Engineer: The target is glutamyl-prolyl-tRNA synthetase 1: MAALCLTVNAGNPPLEALLAVEHVKGDVSISVEEGKENLLRVSETVAFTDVNSILRYLARIATTSGLYGTNLMEHTEIDHWLEFSATKLSSCDRLTSAINELNHCLSLRTYLVGNSLTLADLCVWATLKGT

The starting minibinder is: MRKIYYVSEKALKKMRELAEKRGLNVTITAEKEGDRVKVVIESDSLSGLQIYNLVLESIFLSSDKYKKYFN

Predicted starting complex, target first:
Amino acid sequence: MAALCLTVNAGNPPLEALLAVEHVKGDVSISVEEGKENLLRVSETVAFTDVNSILRYLARIATTSGLYGTNLMEHTEIDHWLEFSATKLSSCDRLTSAINELNHCLSLRTYLVGNSLTLADLCVWATLKGT
Amino acid sequence: MRKIYYVSEKALKKMRELAEKRGLNVTITAEKEGDRVKVVIESDSLSGLQIYNLVLESIFLSSDKYKKYFN
């Protein structure tokens, strides 16, 4: 795998992406630099600017990390939480309802998906930290 | 509420420090299991989300590779 370069928006760095990079650095050669936008360059013709797409790519290429779960159900649950974070947690008028939903789910479980840390936790926790 | 997490000794230490510093009403009991620690967190007043935030913050702040992204 060729070395990857993640550019982060210096004015509003995506904490969840930075945590994901550090989580996978042992398995993936990746550098981080600051710029005016979030961008993961994969090849001359392929780059991702959406933070959730960046997270998914990193978790998929770091196959031993467990960040994208271990089966199709867990993949789907993780995708649910990524969308939840991007929509409900990132909306001022939906935030209170989203926090109530999180409290309910976390009363029944330790991590959001499965029994270990995943992209769901990185993304949700980082988003809450920024609010 | 009662939660069980398996974390490093460094994360446990950070967890106790944060709970004390913030005056959180929790009971944290721990038992070493191999290279990890089984941590039982109990509270009559904290929600699942509050416990979750304490644990995740402790995990990230106790790690040198993640710590650099926090104040």

Analyst: All structures and outcomes here are computed predictions, not measurements.

Engineer: What happens to binding if Glu57Arg/Phe70Leu is introduced into the binder?

Analyst: Predicted binding stays put. Arg57, in the binder's second helix, rests against target Trp125 as the glutamate did. In the binder's tail loop, the smaller Leu70 keeps target Leu15, Trp125 and Lys129 but loses Leu19. The starting design remains the baseline.

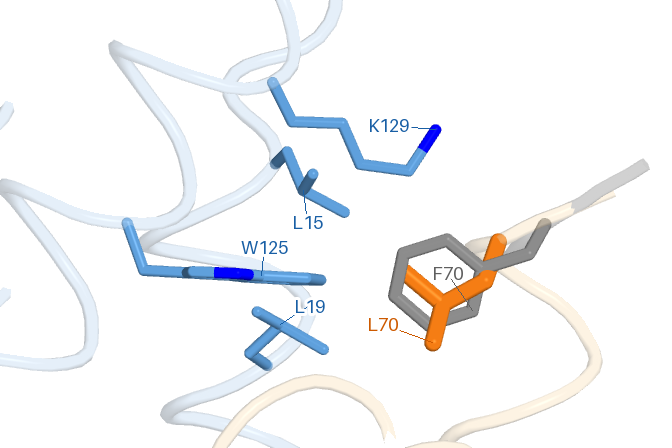
Phe70Leu, with the old side chain in gray, the new one in orange, and target Leu15, Leu19, Trp125 and Lys129 in blue. Throughout, dashed lines are the polar contacts of just the one model drawn; only those that persist from model to model count as bonds in the text.

Engineer: Does Tyr5Phe/Leu56Ile/Phe70Leu improve on the baseline?

Analyst: No, modelled binding is on a par. Without its hydroxyl, position 5 in the binder's first strand loses a hydrogen bond to the target's Thr110 backbone but keeps its packing. Ile56, in the second helix, gives up target Leu117 and Asp121, while Leu70 gives up Leu19 and Lys129.

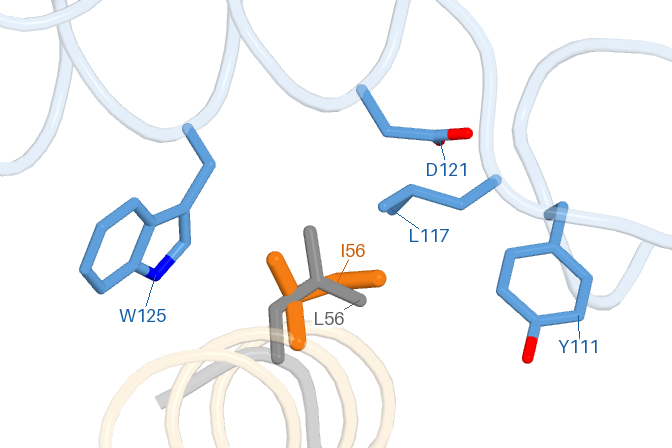
Leu56Ile beside target Tyr111, Leu117, Asp121 and Trp125.

Engineer: Is Tyr52His/Tyr69Met deleterious?

Analyst: No, it is predicted to be advantageous, and it becomes the baseline. His52, in the second helix, keeps the hydrogen bond to target Asp121 while losing Leu112. In the tail, Met69 drops a hydrogen bond to target Glu22 and touches Pro13 as well as Leu18. Binder Ser63 takes over the bond to Glu22. Neither mutation can be credited alone.

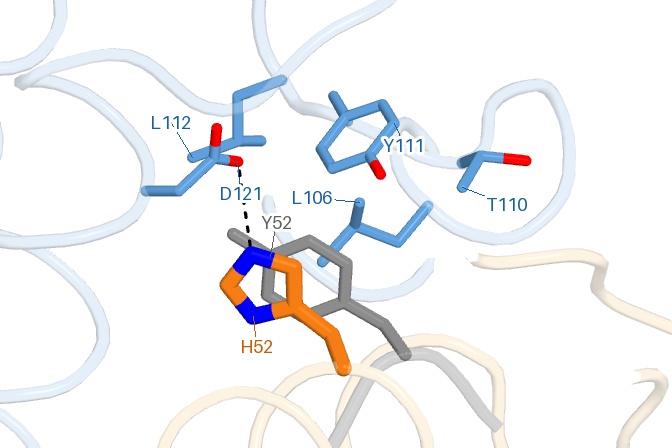
Tyr52His among target Leu106, Thr110, Tyr111, Leu112 and Asp121.

Engineer: Does the Lys13Arg/Lys38Arg candidate lose affinity?

Analyst: No, computed affinity is preserved, and the baseline stands. These positions, in the binder's first helix and third strand, keep their charge and make no lasting contact with the target before or after.

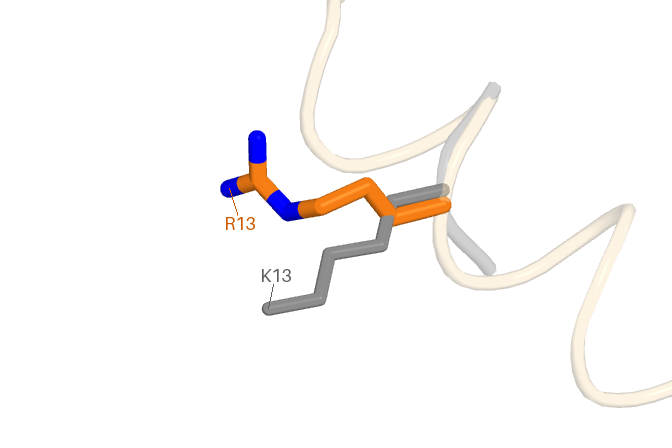
Lys13Arg, with no target residue near enough to draw.

Engineer: What does Arg22Lys/His52Tyr/Glu57Gly do to binding?

Analyst: It is expected to stay level, so nothing carries forward. Tyr52 regains target Leu112. Gly57 loses a salt bridge to target Lys129 and most of the contact with Trp125, while position 22 in the binder's first helix no longer holds a positive charge near Lys129. These changes may offset one another.

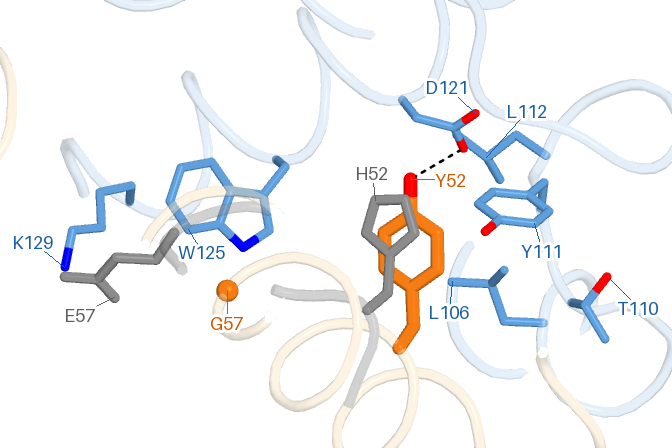
His52Tyr/Glu57Gly with target residues including Leu112, Asp121, Trp125 and Lys129.

Engineer: Compared with the baseline, does Lys14Glu/Asn53Met/Met69Tyr bind better?

Analyst: Yes, predicted binding improves, and all three are kept. Tyr69 now lies against target Val8, Ala10, Pro13 and Leu18 and hydrogen-bonds to Glu34, a different placement from the starting tyrosine's. Met53, in the second helix, reaches target Leu128 as well as Trp125, while binder position 14 has no steady contact. Broader hydrophobic packing plausibly explains the gain.

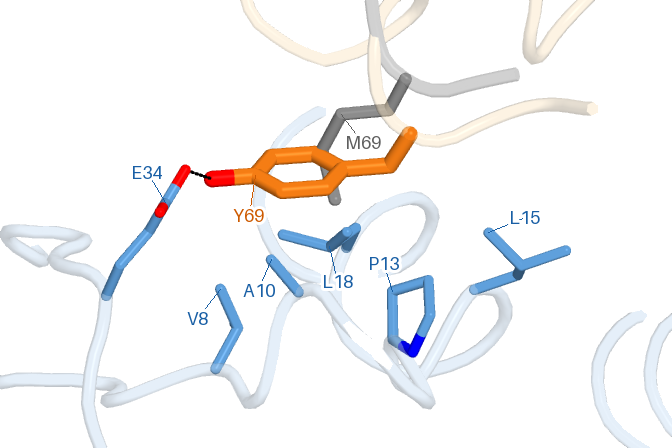
Met69Tyr with target Val8, Ala10, Pro13, Leu15, Leu18 and Glu34.

Engineer: Does Tyr5Phe/His52Arg/Tyr69Arg harm binding?

Analyst: Yes, it is predicted to be deleterious. Arg52 loses target Asp121 and Tyr111, and Phe5 loses Tyr111 and the bond to Thr110. Arg69 forms a salt bridge with target Glu34 but gives up the ring's packing. The new charges apparently fail to replace what the rings and the hydroxyl provided.

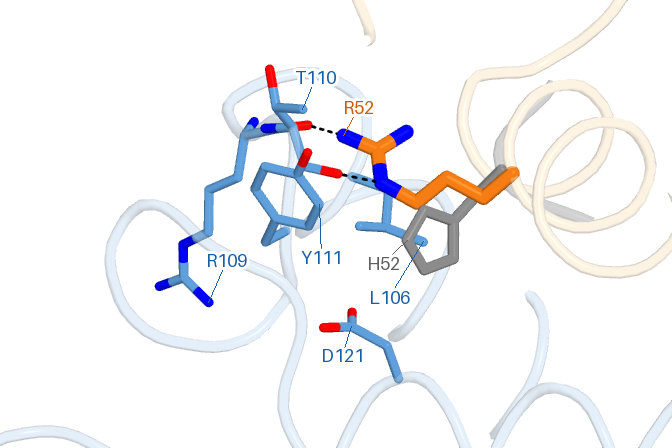
His52Arg near target Leu106, Arg109, Thr110, Tyr111 and Asp121.

Engineer: Does Leu56Lys cost affinity?

Analyst: Yes, a great deal of modelled affinity is lost. The leucine sat against target Leu117 and Trp125. Lysine leaves Leu117 and pairs with target Asp121, the binder shifts, and its Lys3 loses hydrogen bonds to the target backbone. A salt bridge probably cannot repay the cost of putting a charge in this hydrophobic spot.

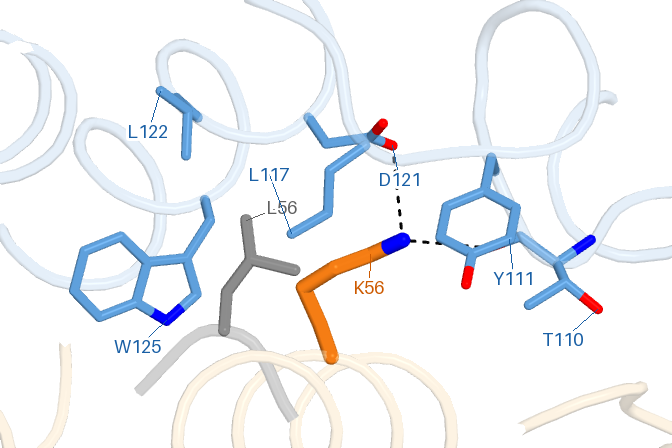
Leu56Lys with target residues including Thr110, Leu117, Asp121 and Trp125.

Engineer: Suppose Tyr5Arg/His52Asn goes in. What happens?

Analyst: Predicted binding decreases sharply. Binder Tyr5 and His52 both touched target Tyr111 and bonded to the Thr110 backbone, and His52 also bonded to Asp121. Disrupting that network may be the cause, but the candidate cannot be placed reliably, so its contacts are unknown.

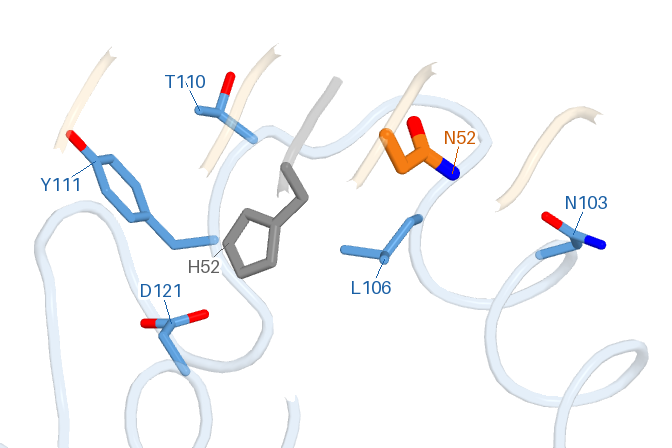
His52Asn with target Asn103, Leu106, Thr110, Tyr111 and Asp121.

Engineer: Is Leu49Thr/Glu57Leu/Lys68Arg an improvement on the baseline?

Analyst: No, computed binding is comparable. Thr49, in the second helix, loses target Leu128 but retains Leu102 and Leu106 and hydrogen-bonds to Asn103. Leu57 only grazes target Trp125, like the glutamate before it, and Arg68 preserves the tail's salt bridge to target Glu34.

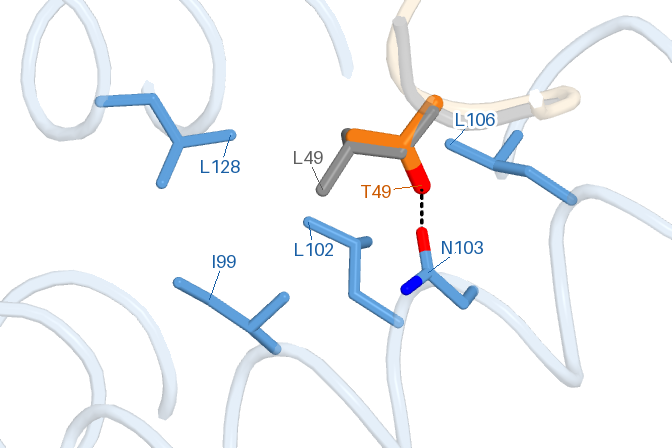
Leu49Thr among target Ile99, Leu102, Asn103, Leu106 and Leu128.

Engineer: Is Leu49Glu/Leu56Ile detrimental?

Analyst: Yes, severely so in the prediction. Glu49 loses target Leu106, and Ile56 loses Leu117. Leu56Ile was tolerated in an earlier combination, so a carboxylate among the target's leucines is the likelier cause, though it is not isolated here.

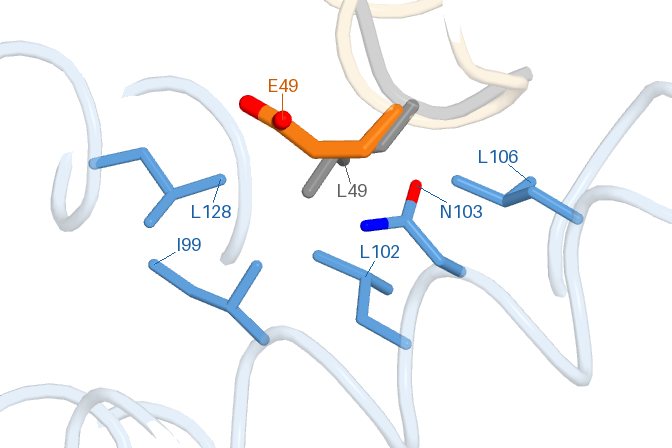
Leu49Glu among target Ile99, Leu102, Asn103, Leu106 and Leu128.

Engineer: Does the Phe60Tyr candidate give up affinity?

Analyst: No, predicted affinity holds, and the baseline is unchanged. Either ring at this second-helix position nestles against target Leu15, Leu18, Leu19 and Trp125. The added hydroxyl seems to be accommodated without finding a partner on the target.

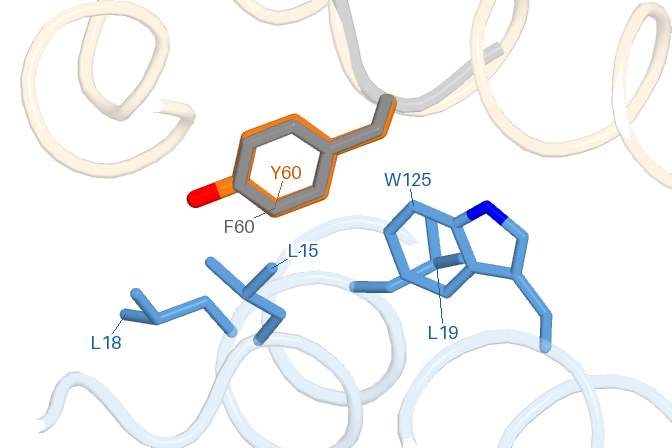
Phe60Tyr beside target Leu15, Leu18, Leu19 and Trp125.

Engineer: How does binding respond to Ile4Val/Tyr5Ser/Leu49Gly?

Analyst: It is predicted to fall steeply. Gly49 has no side chain to fill the space by target Leu102, Leu106 and Leu128, and Ser5 loses target Tyr111 and the Thr110 bond. The binder shifts, and a new backbone bond from its Val4 to target Ser107 apparently cannot compensate.

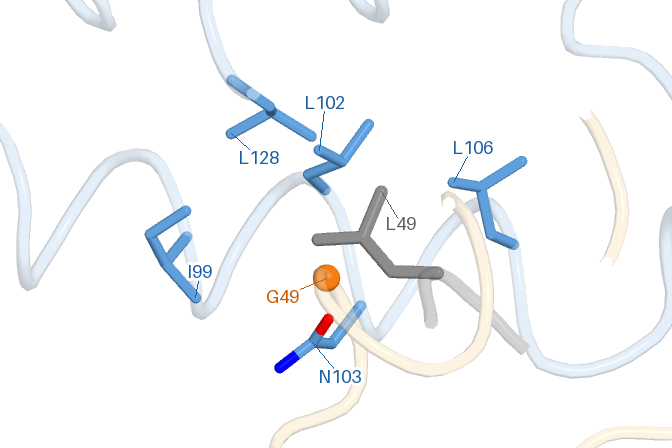
Leu49Gly with target Ile99, Leu102, Asn103, Leu106 and Leu128.

Engineer: Does Lys3Tyr bind better than the baseline?

Analyst: No, modelled binding declines greatly. From the first strand, Lys3 hydrogen-bonds to the backbone of target Leu106 and Arg109. Tyrosine keeps only the Leu106 bond, and binder Met1 comes away from target Ser107. A flexible amine probably bridges these backbone carbonyls better than a hydroxyl on a rigid ring.

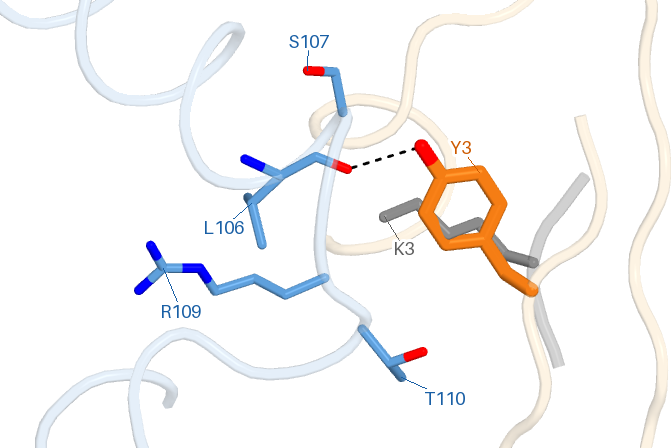
Lys3Tyr near target Leu106, Ser107, Arg109 and Thr110.

Engineer: Is Ser47Tyr/Phe60Asn deleterious?

Analyst: Yes, the predicted harm is large. Tyr47, in the loop before the second helix, trades a hydrogen bond to target Asn103 for simple contact. The small, polar Asn60 loses target Leu15 and Leu18, probably leaving that hydrophobic patch poorly covered. Either mutation could contribute.

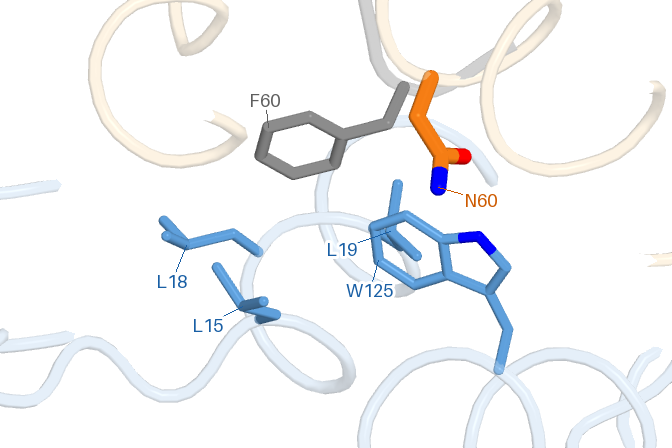
Phe60Asn beside target Leu15, Leu18, Leu19 and Trp125.

Engineer: Does Phe70Leu on its own lose affinity?

Analyst: No, it gains predicted affinity and becomes the baseline. Phe70 was touching only target Lys129, whereas leucine also reaches Trp125, and binder Glu57 regains its contacts with both. The earlier neutral candidates containing Phe70Leu carried other mutations and replaced a more extensively packed ring, which may explain the difference.

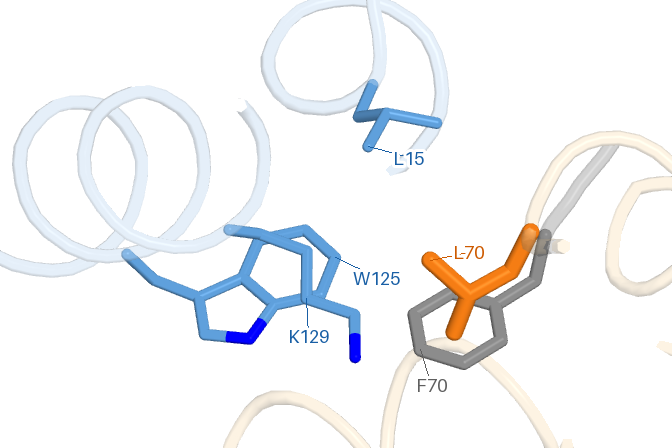
Phe70Leu with target Leu15, Trp125 and Lys129.

Engineer: What happens with Leu49Lys/Leu56Ile/Phe60Glu?

Analyst: Computed binding decreases drastically, and there is no dependable placement from which to read contacts. Binder Leu49 and Phe60 each sat among target leucines, so putting charges at both is a likely cause.

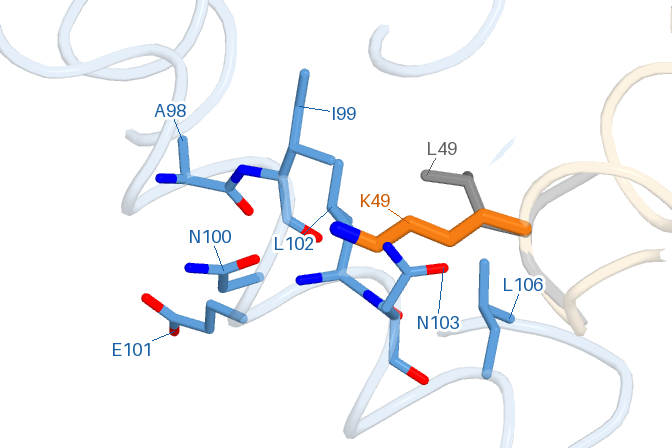
Leu49Lys laid onto the earlier design's pose, with target residues including Ile99, Leu102, Asn103 and Leu106.

Engineer: Does Glu57Thr improve binding over the baseline?

Analyst: No, it is predicted to be on a par. Threonine exchanges the packing against target Trp125 and the salt bridge to Lys129 for a hydrogen bond to Trp125. That salt bridge appears dispensable, though Glu57 stays in the baseline.

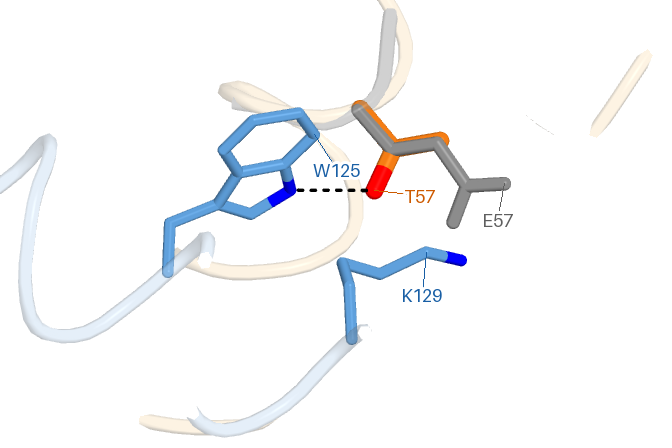
Glu57Thr beside target Trp125 and Lys129.

Engineer: Is Met53Leu/Tyr69Arg harmful to binding?

Analyst: Yes, it is predicted to be highly deleterious. Leu53 keeps target Trp125 and Leu128, but Arg69 holds only a salt bridge to target Glu34, losing Val8, Ala10, Pro13 and Leu18. Both candidates with Arg69 decline, which points to the lost packing, although neither isolates it.

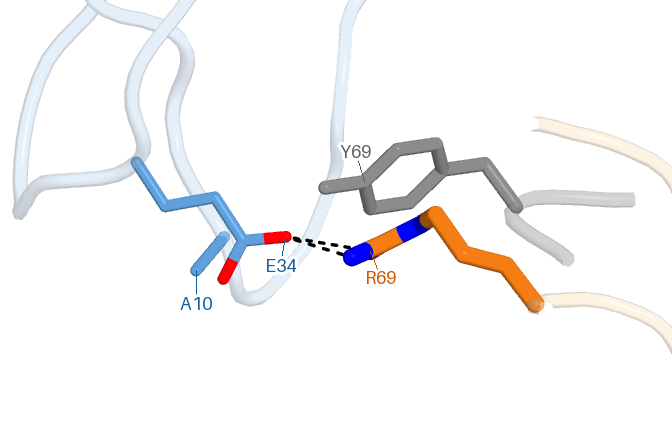
Tyr69Arg with target Ala10 and Glu34, the old binder laid onto the new pose.

Engineer: Which design is best overall?

Analyst: The one carrying Lys14Glu/Tyr52His/Asn53Met/Phe70Leu, with position 69 back at tyrosine. It is predicted to bind far better than the start, with a confidently modelled interface: MRKIYYVSEKALKEMRELAEKRGLNVTITAEKEGDRVKVVIESDSLSGLQIHMLVLESIFLSSDKYKKYLN

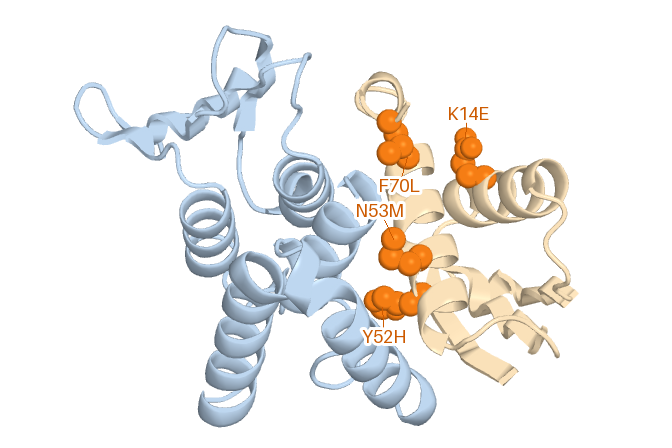
The final complex, with the target pale blue, the binder pale orange and side chains that differ from the start as orange spheres.

Engineer: What does this target want from a binder?

Analyst: The predictions favor an uncharged, largely hydrophobic face on the binder's second helix. That means leucine at 49 against target Leu102 and Leu106, leucine at 56 against Leu117 and Trp125, and phenylalanine or tyrosine at 60 over Leu15, Leu18 and Leu19. Threonine at 49 is tolerated in one combination, and methionine at 53 belongs to an improving one. In the tail, they favor tyrosine at 69 for the patch around target Pro13 and, in the final setting, leucine at 70.

Around that core, they favor hydrogen bonds from binder Lys3 to the target backbone and from histidine or tyrosine at 52 to target Asp121, with an aromatic ring at 5 beside target Thr110. Binder position 57 is permissive. They disfavor charges at 49, 56 or 60, tyrosine at 3, arginine at 69, and glycine at 49 or asparagine at 60, although only the penalties at 3 and 56 come from single mutations. Trading hydrophobic packing for a salt bridge repeatedly accompanies weaker predicted binding.